Student: The target is a RimI-like ribosomal protein S18 acetylase from Hyphomicrobiales. Its site mixes aromatic rings with acidic and basic side chains, so how does a binder cover the rings while satisfying the polar groups around them? The starting point is a 66-residue minibinder.

Target sequence: MTANRFTFRRLDLQDMAQASRIHRAAFDNSLPWLKGLHTPQEDQWFYENCVFEQCEVWAAFSPDMAGIIAFKTGWIEQLYILPDFQGHGIGSALLRQAQTTFPHLQLWTFQRNIQAQQFYEKHGFIAIGKTDGSGNEEKEPDMLYEWRRAGS

Starting binder: SRIRSFLISLLRRYTRREDGDAEIVARAVAAVGAEYSEAEGRLSQPRLEELLEEYLEEFRQQQQQQ

Predicted structure:
């Protein structure tokens, strides 16, 4: 028995179907007024053909996949934790993987998603802009966050 | 994000037009997504659709050469 109840690994292509299901489940639970834009098949296509091709994707397991992060140079593209696994430090551990890998990161989050905003601010992100949402698929006001490693 | 919805809209539209060529369309839309990422979001949607047509032609020619 270890103090760490989760294992973490970088995902490969065959993991993208499950990663897309984690995304859908977490998104629809946290933001139910924004759901319904895409089918599960479209989610899987996007993960297999865009997210995986453009990002490092990492996940937490206990023993099944419980949360994911997708990031690339300068950006966190996706961060989703299944509802039953939130509040256990998984998000912080996954975010740390990105912050260890790159000295500068940006991300978008919705203005109504206060929990996400508090999470990112706790981890050193600072809000640097807001939008009316016209540029995102949900048409929901969002905001841009930025983080830089100290001394960068 | 704006590009995910746009790419899915291209996938939907061109798959409906391209009888039996869903695999080619999916490849071409993925290639367009990669172009957008490499350009760091600096390609307009009209330009992306233009690139899609170029990829579709290229991939169809590759299929015909077999």
């Amino acid at each position: 028995m270890t103090a760490n109840r989760f294992t973490f690994r970088r995902l490969d292509l065959q993991d993208m179907a499950q990663a897309s299901r984690i995304h859908r489940a977490a998104f629809d639970n946290s933001l139910p007024w924004l759901k319904g834009l895409h089918t599960p098949q479209e989610d899987q296509w996007f993960y297999e053909n865009c997210v995986f091709e453009q990002c490092e994707v990492w996940a937490a397991f206990s023993p099944d996949m419980a949360g994911i992060i997708a990031f690339k140079t300068g950006w966190i593209e996706q961060l989703y934790i299944l509802p039953d696994f939130q509040g256990h430090g998984i998000g912080s551990a996954l975010l740390r993987q990105a912050q260890t890998t790159f000295p500068h990161l940006q991300l978008w989050t919705f203005q109504r998603n206060i929990q996400a905003q508090q999470f990112y601010e706790k981890h050193g992100f600072i809000a640097i802009g807001k939008t009316d949402g016209s540029g995102n698929e949900e048409k929901e006001p969002d905001m841009l966050y930025e983080w830089r490693r100290a001394g960068s | 994000s704006r590009i995910r919805s746009f790419l899915i809209s291209l996938l939907r539209r061109y798959t409906r037009r391209e009888d039996g060529d869903a695999e080619i369309v999916a490849r071409a839309v993925a290639a367009v997504g990669a172009e957008y990422s490499e350009a760091e979001g600096r390609l307009s949607q009209p330009r992306l659709e233009e690139l899609l047509e170029e990829y579709l032609e290229e991939f169809r020619q590759q299929q015909q050469q077999q």

Tutor: Compare each variant with the incumbent, the best design so far, from which it is made. All structures and binding outcomes here are computed, not measured.

Student: Binder I8 rests against target H38 and E42, and binder A26 grazes target W45. How do I8Y and A26I together affect binding strength?

Tutor: Predicted strength decreases, and no reliable pose emerges. Both side chains grow, so crowding is plausible, but neither can be blamed alone.

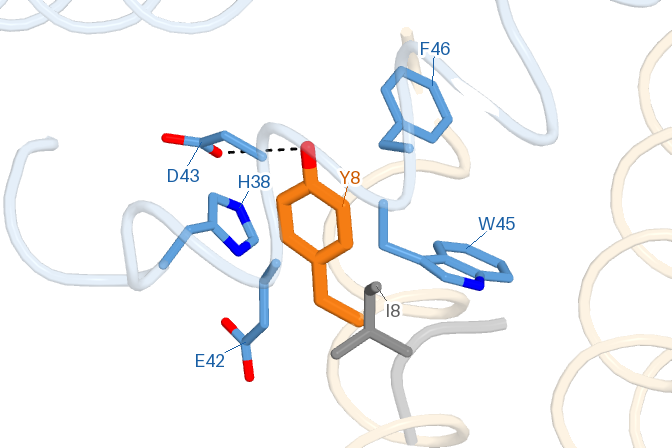
Binder change I8Y, with the old side chain gray, the new one orange, and target H38, E42, D43, W45 and F46 blue. Only one of the repeated predictions is pictured each time, with dashes for its possible hydrogen bonds; some don't hold up in repeat predictions, and the text doesn't count them.

Student: The backbone of binder G33 hydrogen-bonds to target Q54. Does binding go down with G33L?

Tutor: Yes, it is predicted to go down, and the binder's placement becomes uncertain. Glycine may allow a close approach that leucine obstructs.

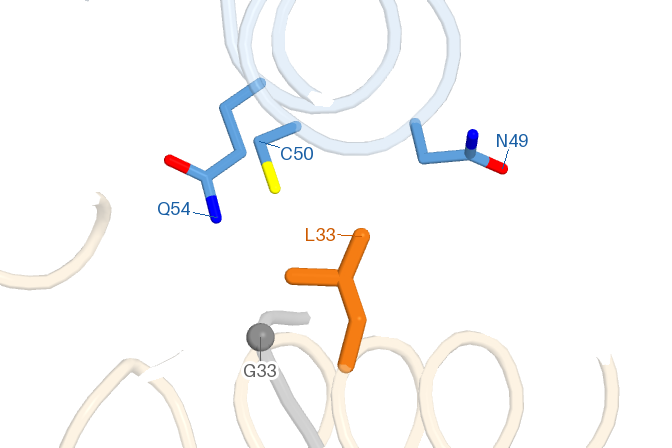
G33L beside target N49, C50 and Q54.

Student: Binder S1 brushes the target's N136 to E138 loop, while binder S5 touches target E137 and bonds to it through its backbone. S1R with S5Y: gain, loss, or wash?

Tutor: A predicted loss, with no dependable pose. One or both larger residues may fit poorly against the loop.

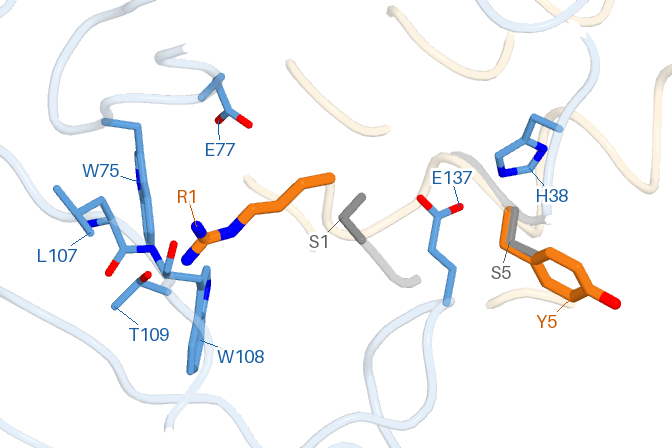
S1R and S5Y overlaid on the earlier design's pose, near target H38, W108 and E137.

Student: Binder R12 forms a salt bridge with target E42. What does R12N do to binding?

Tutor: Predicted strength is about the same, so the incumbent stays. N12 hydrogen-bonds to target E42, which may compensate for the lost charge pair.

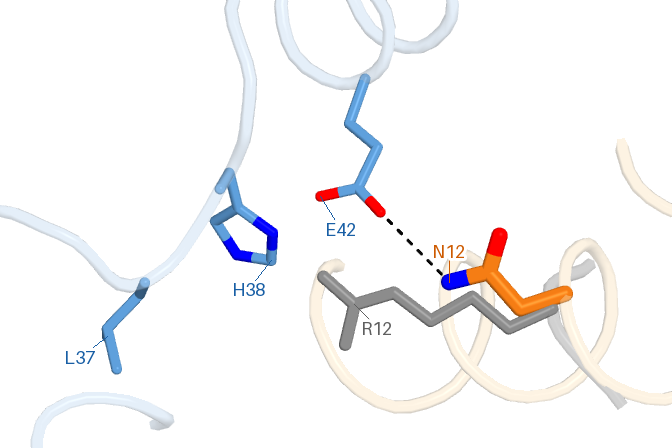
R12N near target L37, H38 and E42.

Student: R12L changes that same bridging residue, and V29Q replaces a valine lying against target W45. Does the pair weaken binding?

Tutor: Yes, modelled binding weakens, leaving no trustworthy pose. Leucine cannot hydrogen-bond to a carboxylate, and glutamine puts a polar group against the ring; either could be costly.

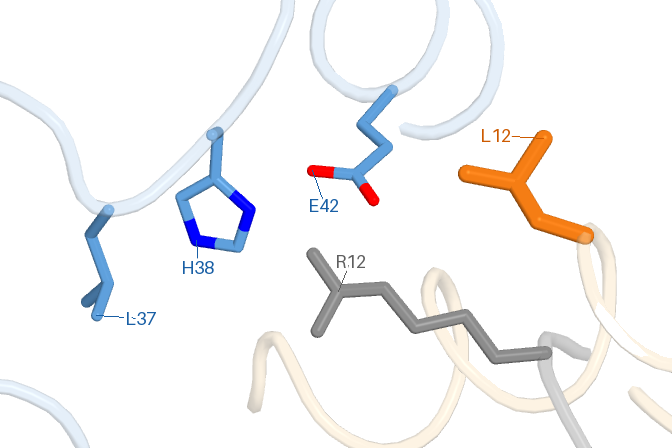
R12L near target L37, H38 and E42.

Student: Binder S37 touches target Q54 and hydrogen-bonds to target K72. Is S37E a gain, loss, or wash?

Tutor: A predicted wash, so serine stays. E37 contacts both and forms a salt bridge with the lysine. Binder R4 gains a hydrogen bond to target H23, while binder R2 loses packing against target G135. Ordering the flexible glutamate may cost what its bridge earns.

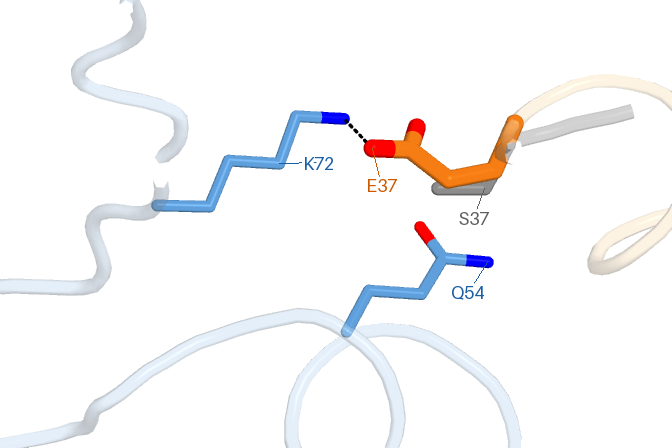
S37E beside target Q54 and K72.

Student: Binder R4 lies against target H38, F46 and E137, pairs with target D43, and sits near the like-charged target R24. What is the impact of R4N?

Tutor: Computed binding strength decreases, without a convincing pose. Asparagine probably lacks the reach and charge this partly acidic patch needs.

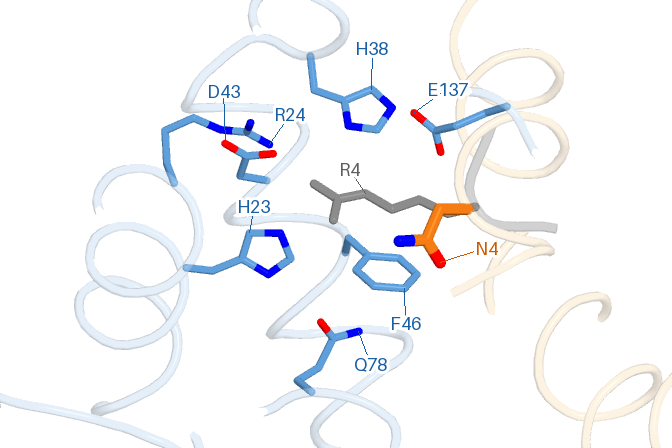
R4N among target R24, H38, D43, F46 and E137.

Student: Binder A26 and A34 only skim target W45 and Q54, respectively. Does binding fall with A26V plus A34G?

Tutor: Yes, it is expected to fall, and the pose is unresolved. Valine might crowd the ring, or glycine might loosen the binder's second helix.

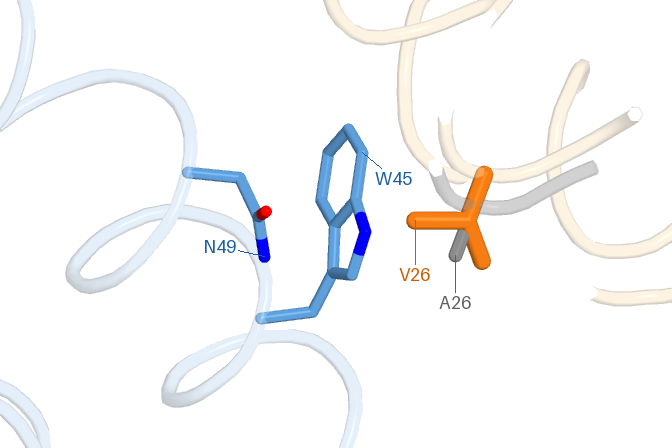
A26V near target W45 and N49.

Student: Binder V29 leans on target W45, and binder A34 has that faint contact with target Q54. V29I with A34S: gain, loss, or wash?

Tutor: A predicted loss. Both changes are modest, and without a reliable pose, contacts cannot explain it.

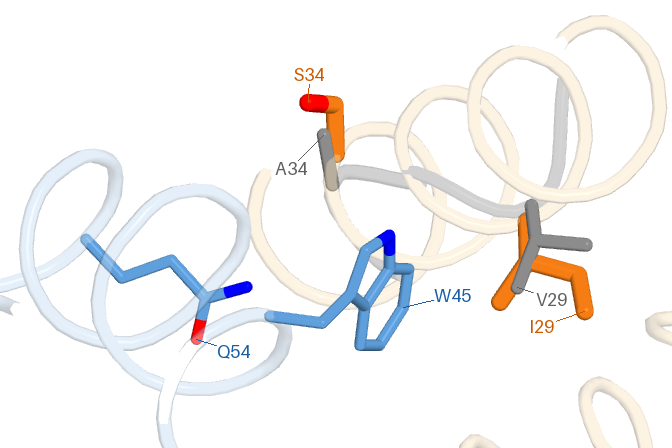
V29I and A34S with target W45 and Q54.

Student: Binder A26 hardly reaches target W45. How does A26S affect binding strength?

Tutor: Predicted strength increases greatly, and this variant becomes the incumbent. S26 hydrogen-bonds to target W45, although binder R2 loses packing against target G135. Tryptophan is largely nonpolar but carries a ring NH, and a small hydroxyl can plausibly satisfy it without crowding.

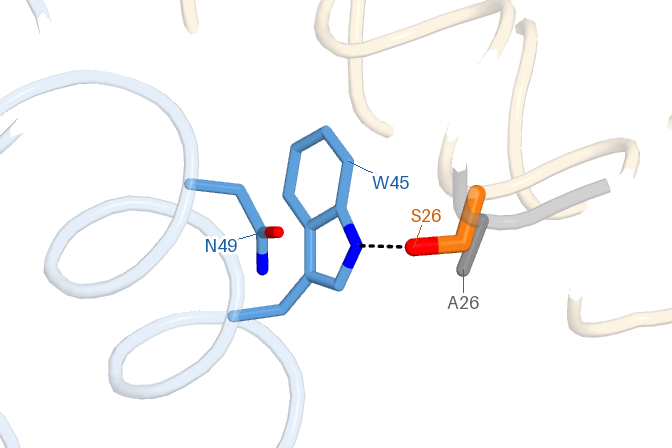
A26S near target W45 and N49.

Student: Binder S37 still touches target Q54 and bonds to target K72. Does binding go down with S37D?

Tutor: No, predicted binding goes up, and D37 is carried forward with S26. It keeps the glutamine contact and forms a salt bridge with the lysine. Binder R2 also returns to target G135, leaving target W108 and D142. Aspartate may succeed where glutamate makes no difference because it is shorter and easier to order, though the incumbent differs too.

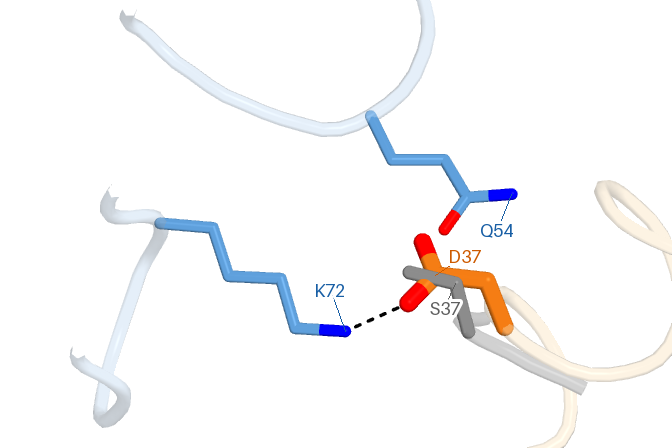
S37D beside target Q54 and K72.

Student: Binder R2 now rests on target G135 and N136, while binder Q61, in the third helix, has no persistent target contact. R2Y with Q61R: gain, loss, or wash?

Tutor: A predicted gain, and both changes join the incumbent. Binder Y2 and S1 make backbone-to-backbone hydrogen bonds with target G135 and E137, respectively, while binder R61 finds no steady partner. Better seating against the loop is a plausible reason, but neither change earns the credit alone.

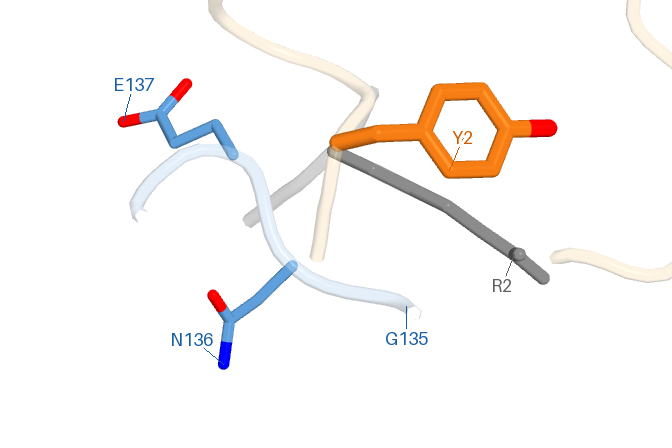
R2Y alongside target G135, N136 and E137.

Student: Binder V29 sits against target W45. What is the impact of V29L?

Tutor: Modelled strength decreases. L29 still touches the ring, and binder L7 now does too, so the contacts offer no clear explanation. Valine may simply fit better.

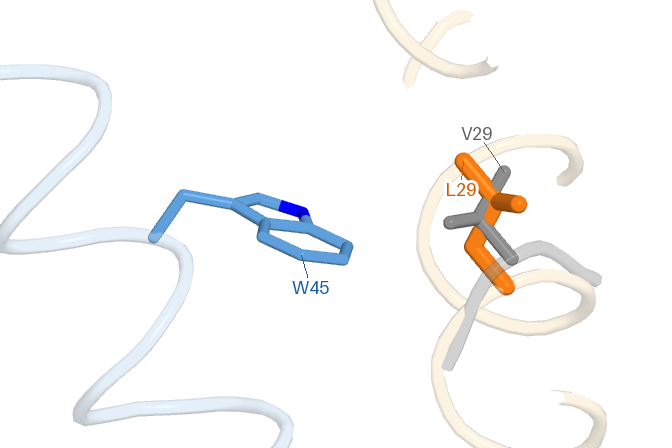
V29L beside target W45.

Student: Binder L11 covers target W45 from the first helix. Does L11Q lower binding?

Tutor: Yes, predicted binding drops sharply, with no credible pose. An amide is probably a poor substitute for leucine's hydrocarbon surface against the ring.

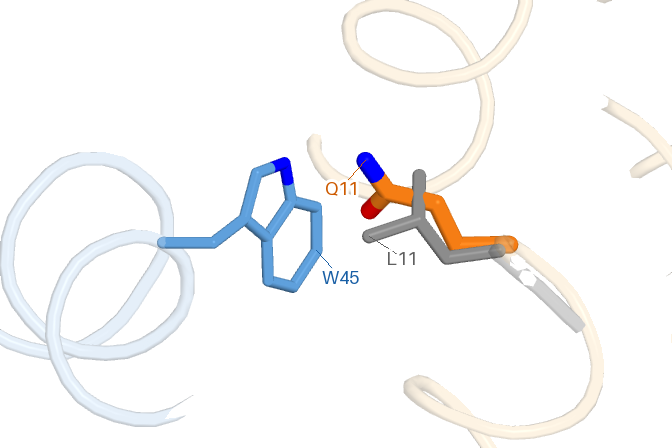
L11Q overlaid on the earlier design's pose, with target W45.

Student: Binder R4 now has salt bridges to target E137 and E138, a hydrogen bond to target H23, and packing against target H38 and F46. R4Y: gain, loss, or wash?

Tutor: A large predicted loss. Y4 keeps the packing on both rings and hydrogen-bonds to target D43, but the salt bridges vanish. Binder S1, Y2 and S5 also lose backbone bonds to the target loop, despite new contacts for binder I8 and R12. Arginine's charge seems to anchor this end of the helix.

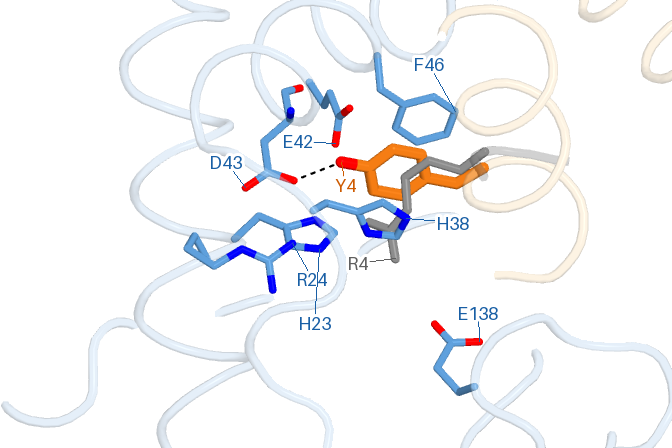
R4Y among target H23, H38, D43, F46 and E138.

Student: Binder A30 makes only glancing contact with target W45 and N49. What does A30K do to binding strength?

Tutor: Computed strength decreases greatly. K30 merely brushes those residues and target E53, and the pose shifts. Alanine may matter because its small size lets the helix settle.

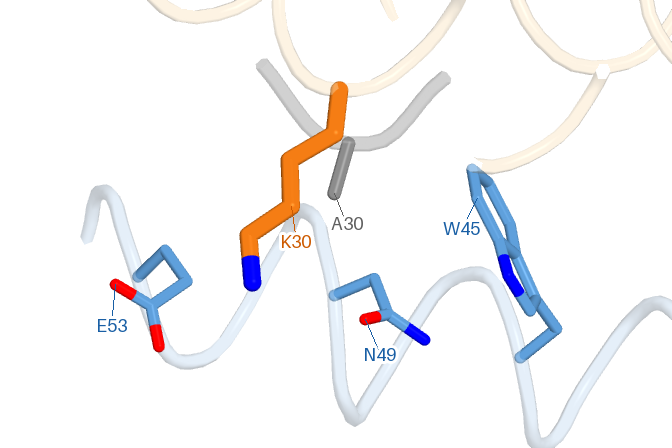
A30K near target W45, N49 and E53.

Student: Binder D37 touches target Q54 and pairs with target K72. Does binding go down after D37R?

Tutor: Yes, steeply, in the prediction. R37 still touches target Q54, but the salt bridge goes, as does binder G33's backbone bond to that glutamine. A positive charge facing lysine probably pushes this stretch out of place.

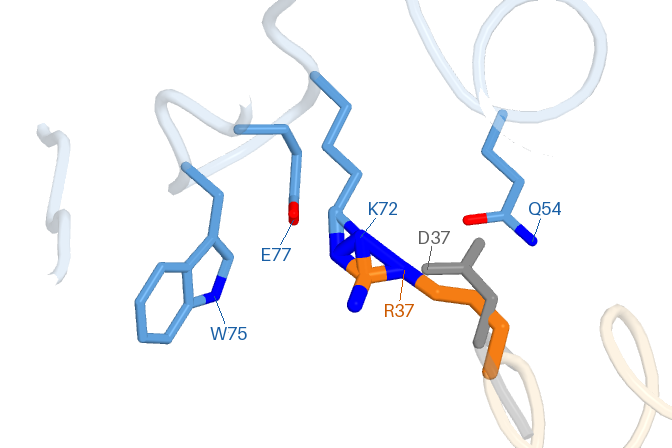
D37R with target Q54, K72, W75 and E77.

Student: Binder Y2 bonds to the backbone of target G135, and binder R4 bridges to target E137 and E138. Y2R with R4Y: gain, loss, or wash?

Tutor: A predicted loss, though milder than with R4Y alone. Y4 again bonds to target D43 and lacks the bridges, and binder S1 and S5 lose bonds to target E137. Binder R2 touches target W108, bonds to the backbone of target G135 and pairs with target D142, which may repair part of the damage.

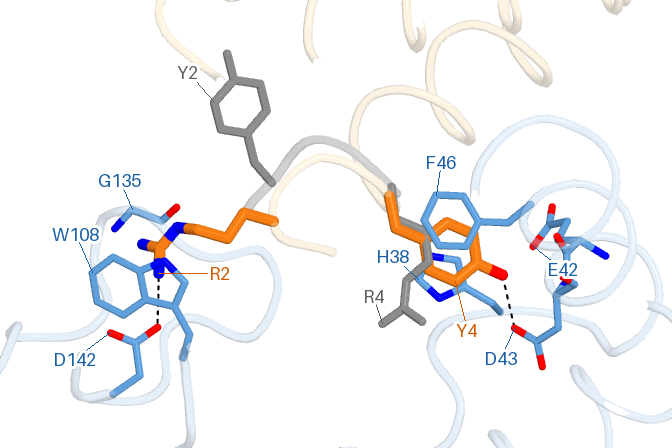
R4Y and Y2R among target H38, D43, F46, W108, G135 and D142.

Student: Binder S26 hydrogen-bonds to target W45. How does S26Q affect binding?

Tutor: Predicted strength decreases greatly. Q26 lies against the ring without the hydrogen bond, and binder Y2 gains contact with target N136. Polarity alone seems insufficient: glutamine is probably too long to place its amide where serine's hydroxyl sits.

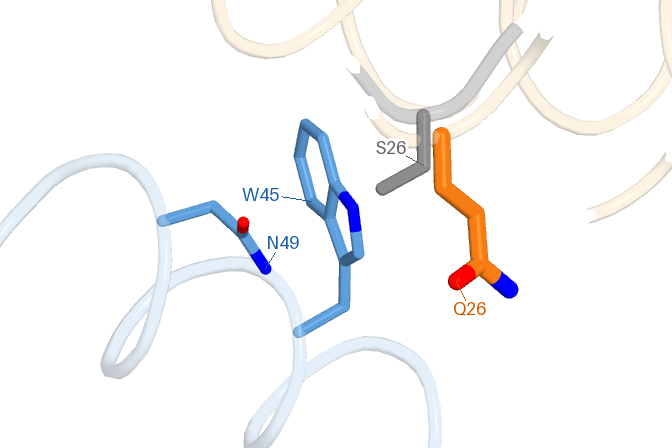
S26Q near target W45 and N49.

Student: Which design is best overall?

Tutor: The incumbent carrying R2Y, A26S, S37D and Q61R. It is predicted to bind far better than the start, with a confidently modelled interface.

Final binder: SYIRSFLISLLRRYTRREDGDAEIVSRAVAAVGAEYDEAEGRLSQPRLEELLEEYLEEFRRQQQQQ

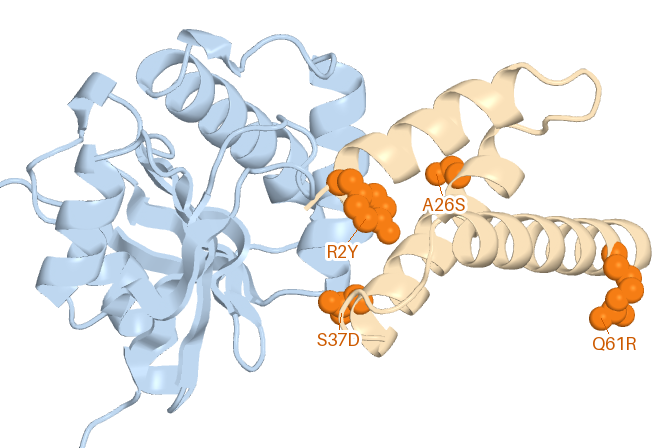
The whole final complex, with the target pale blue, the binder pale orange, and side chains that differ from the start as orange spheres.

Student: What does this target want from a binder?

Tutor: The predictions favor surrounding target W45 with nonpolar binder L11 and V29, plus a small hydrogen-bonding serine at binder position 26. They also favor matched charges: binder R4 for target E137 and E138, and the short acidic binder D37 for target K72. Binder I8 covers target H38 and E42, while position 12 can serve that glutamate with either arginine or asparagine. Binder S1, Y2 and S5 hold the target loop through backbone hydrogen bonds.

On the binder, the predictions argue against long side chains at 26, 30 and 33, glutamine at 11, leucine at 29, a positive charge at 37, and giving up the arginine at 4.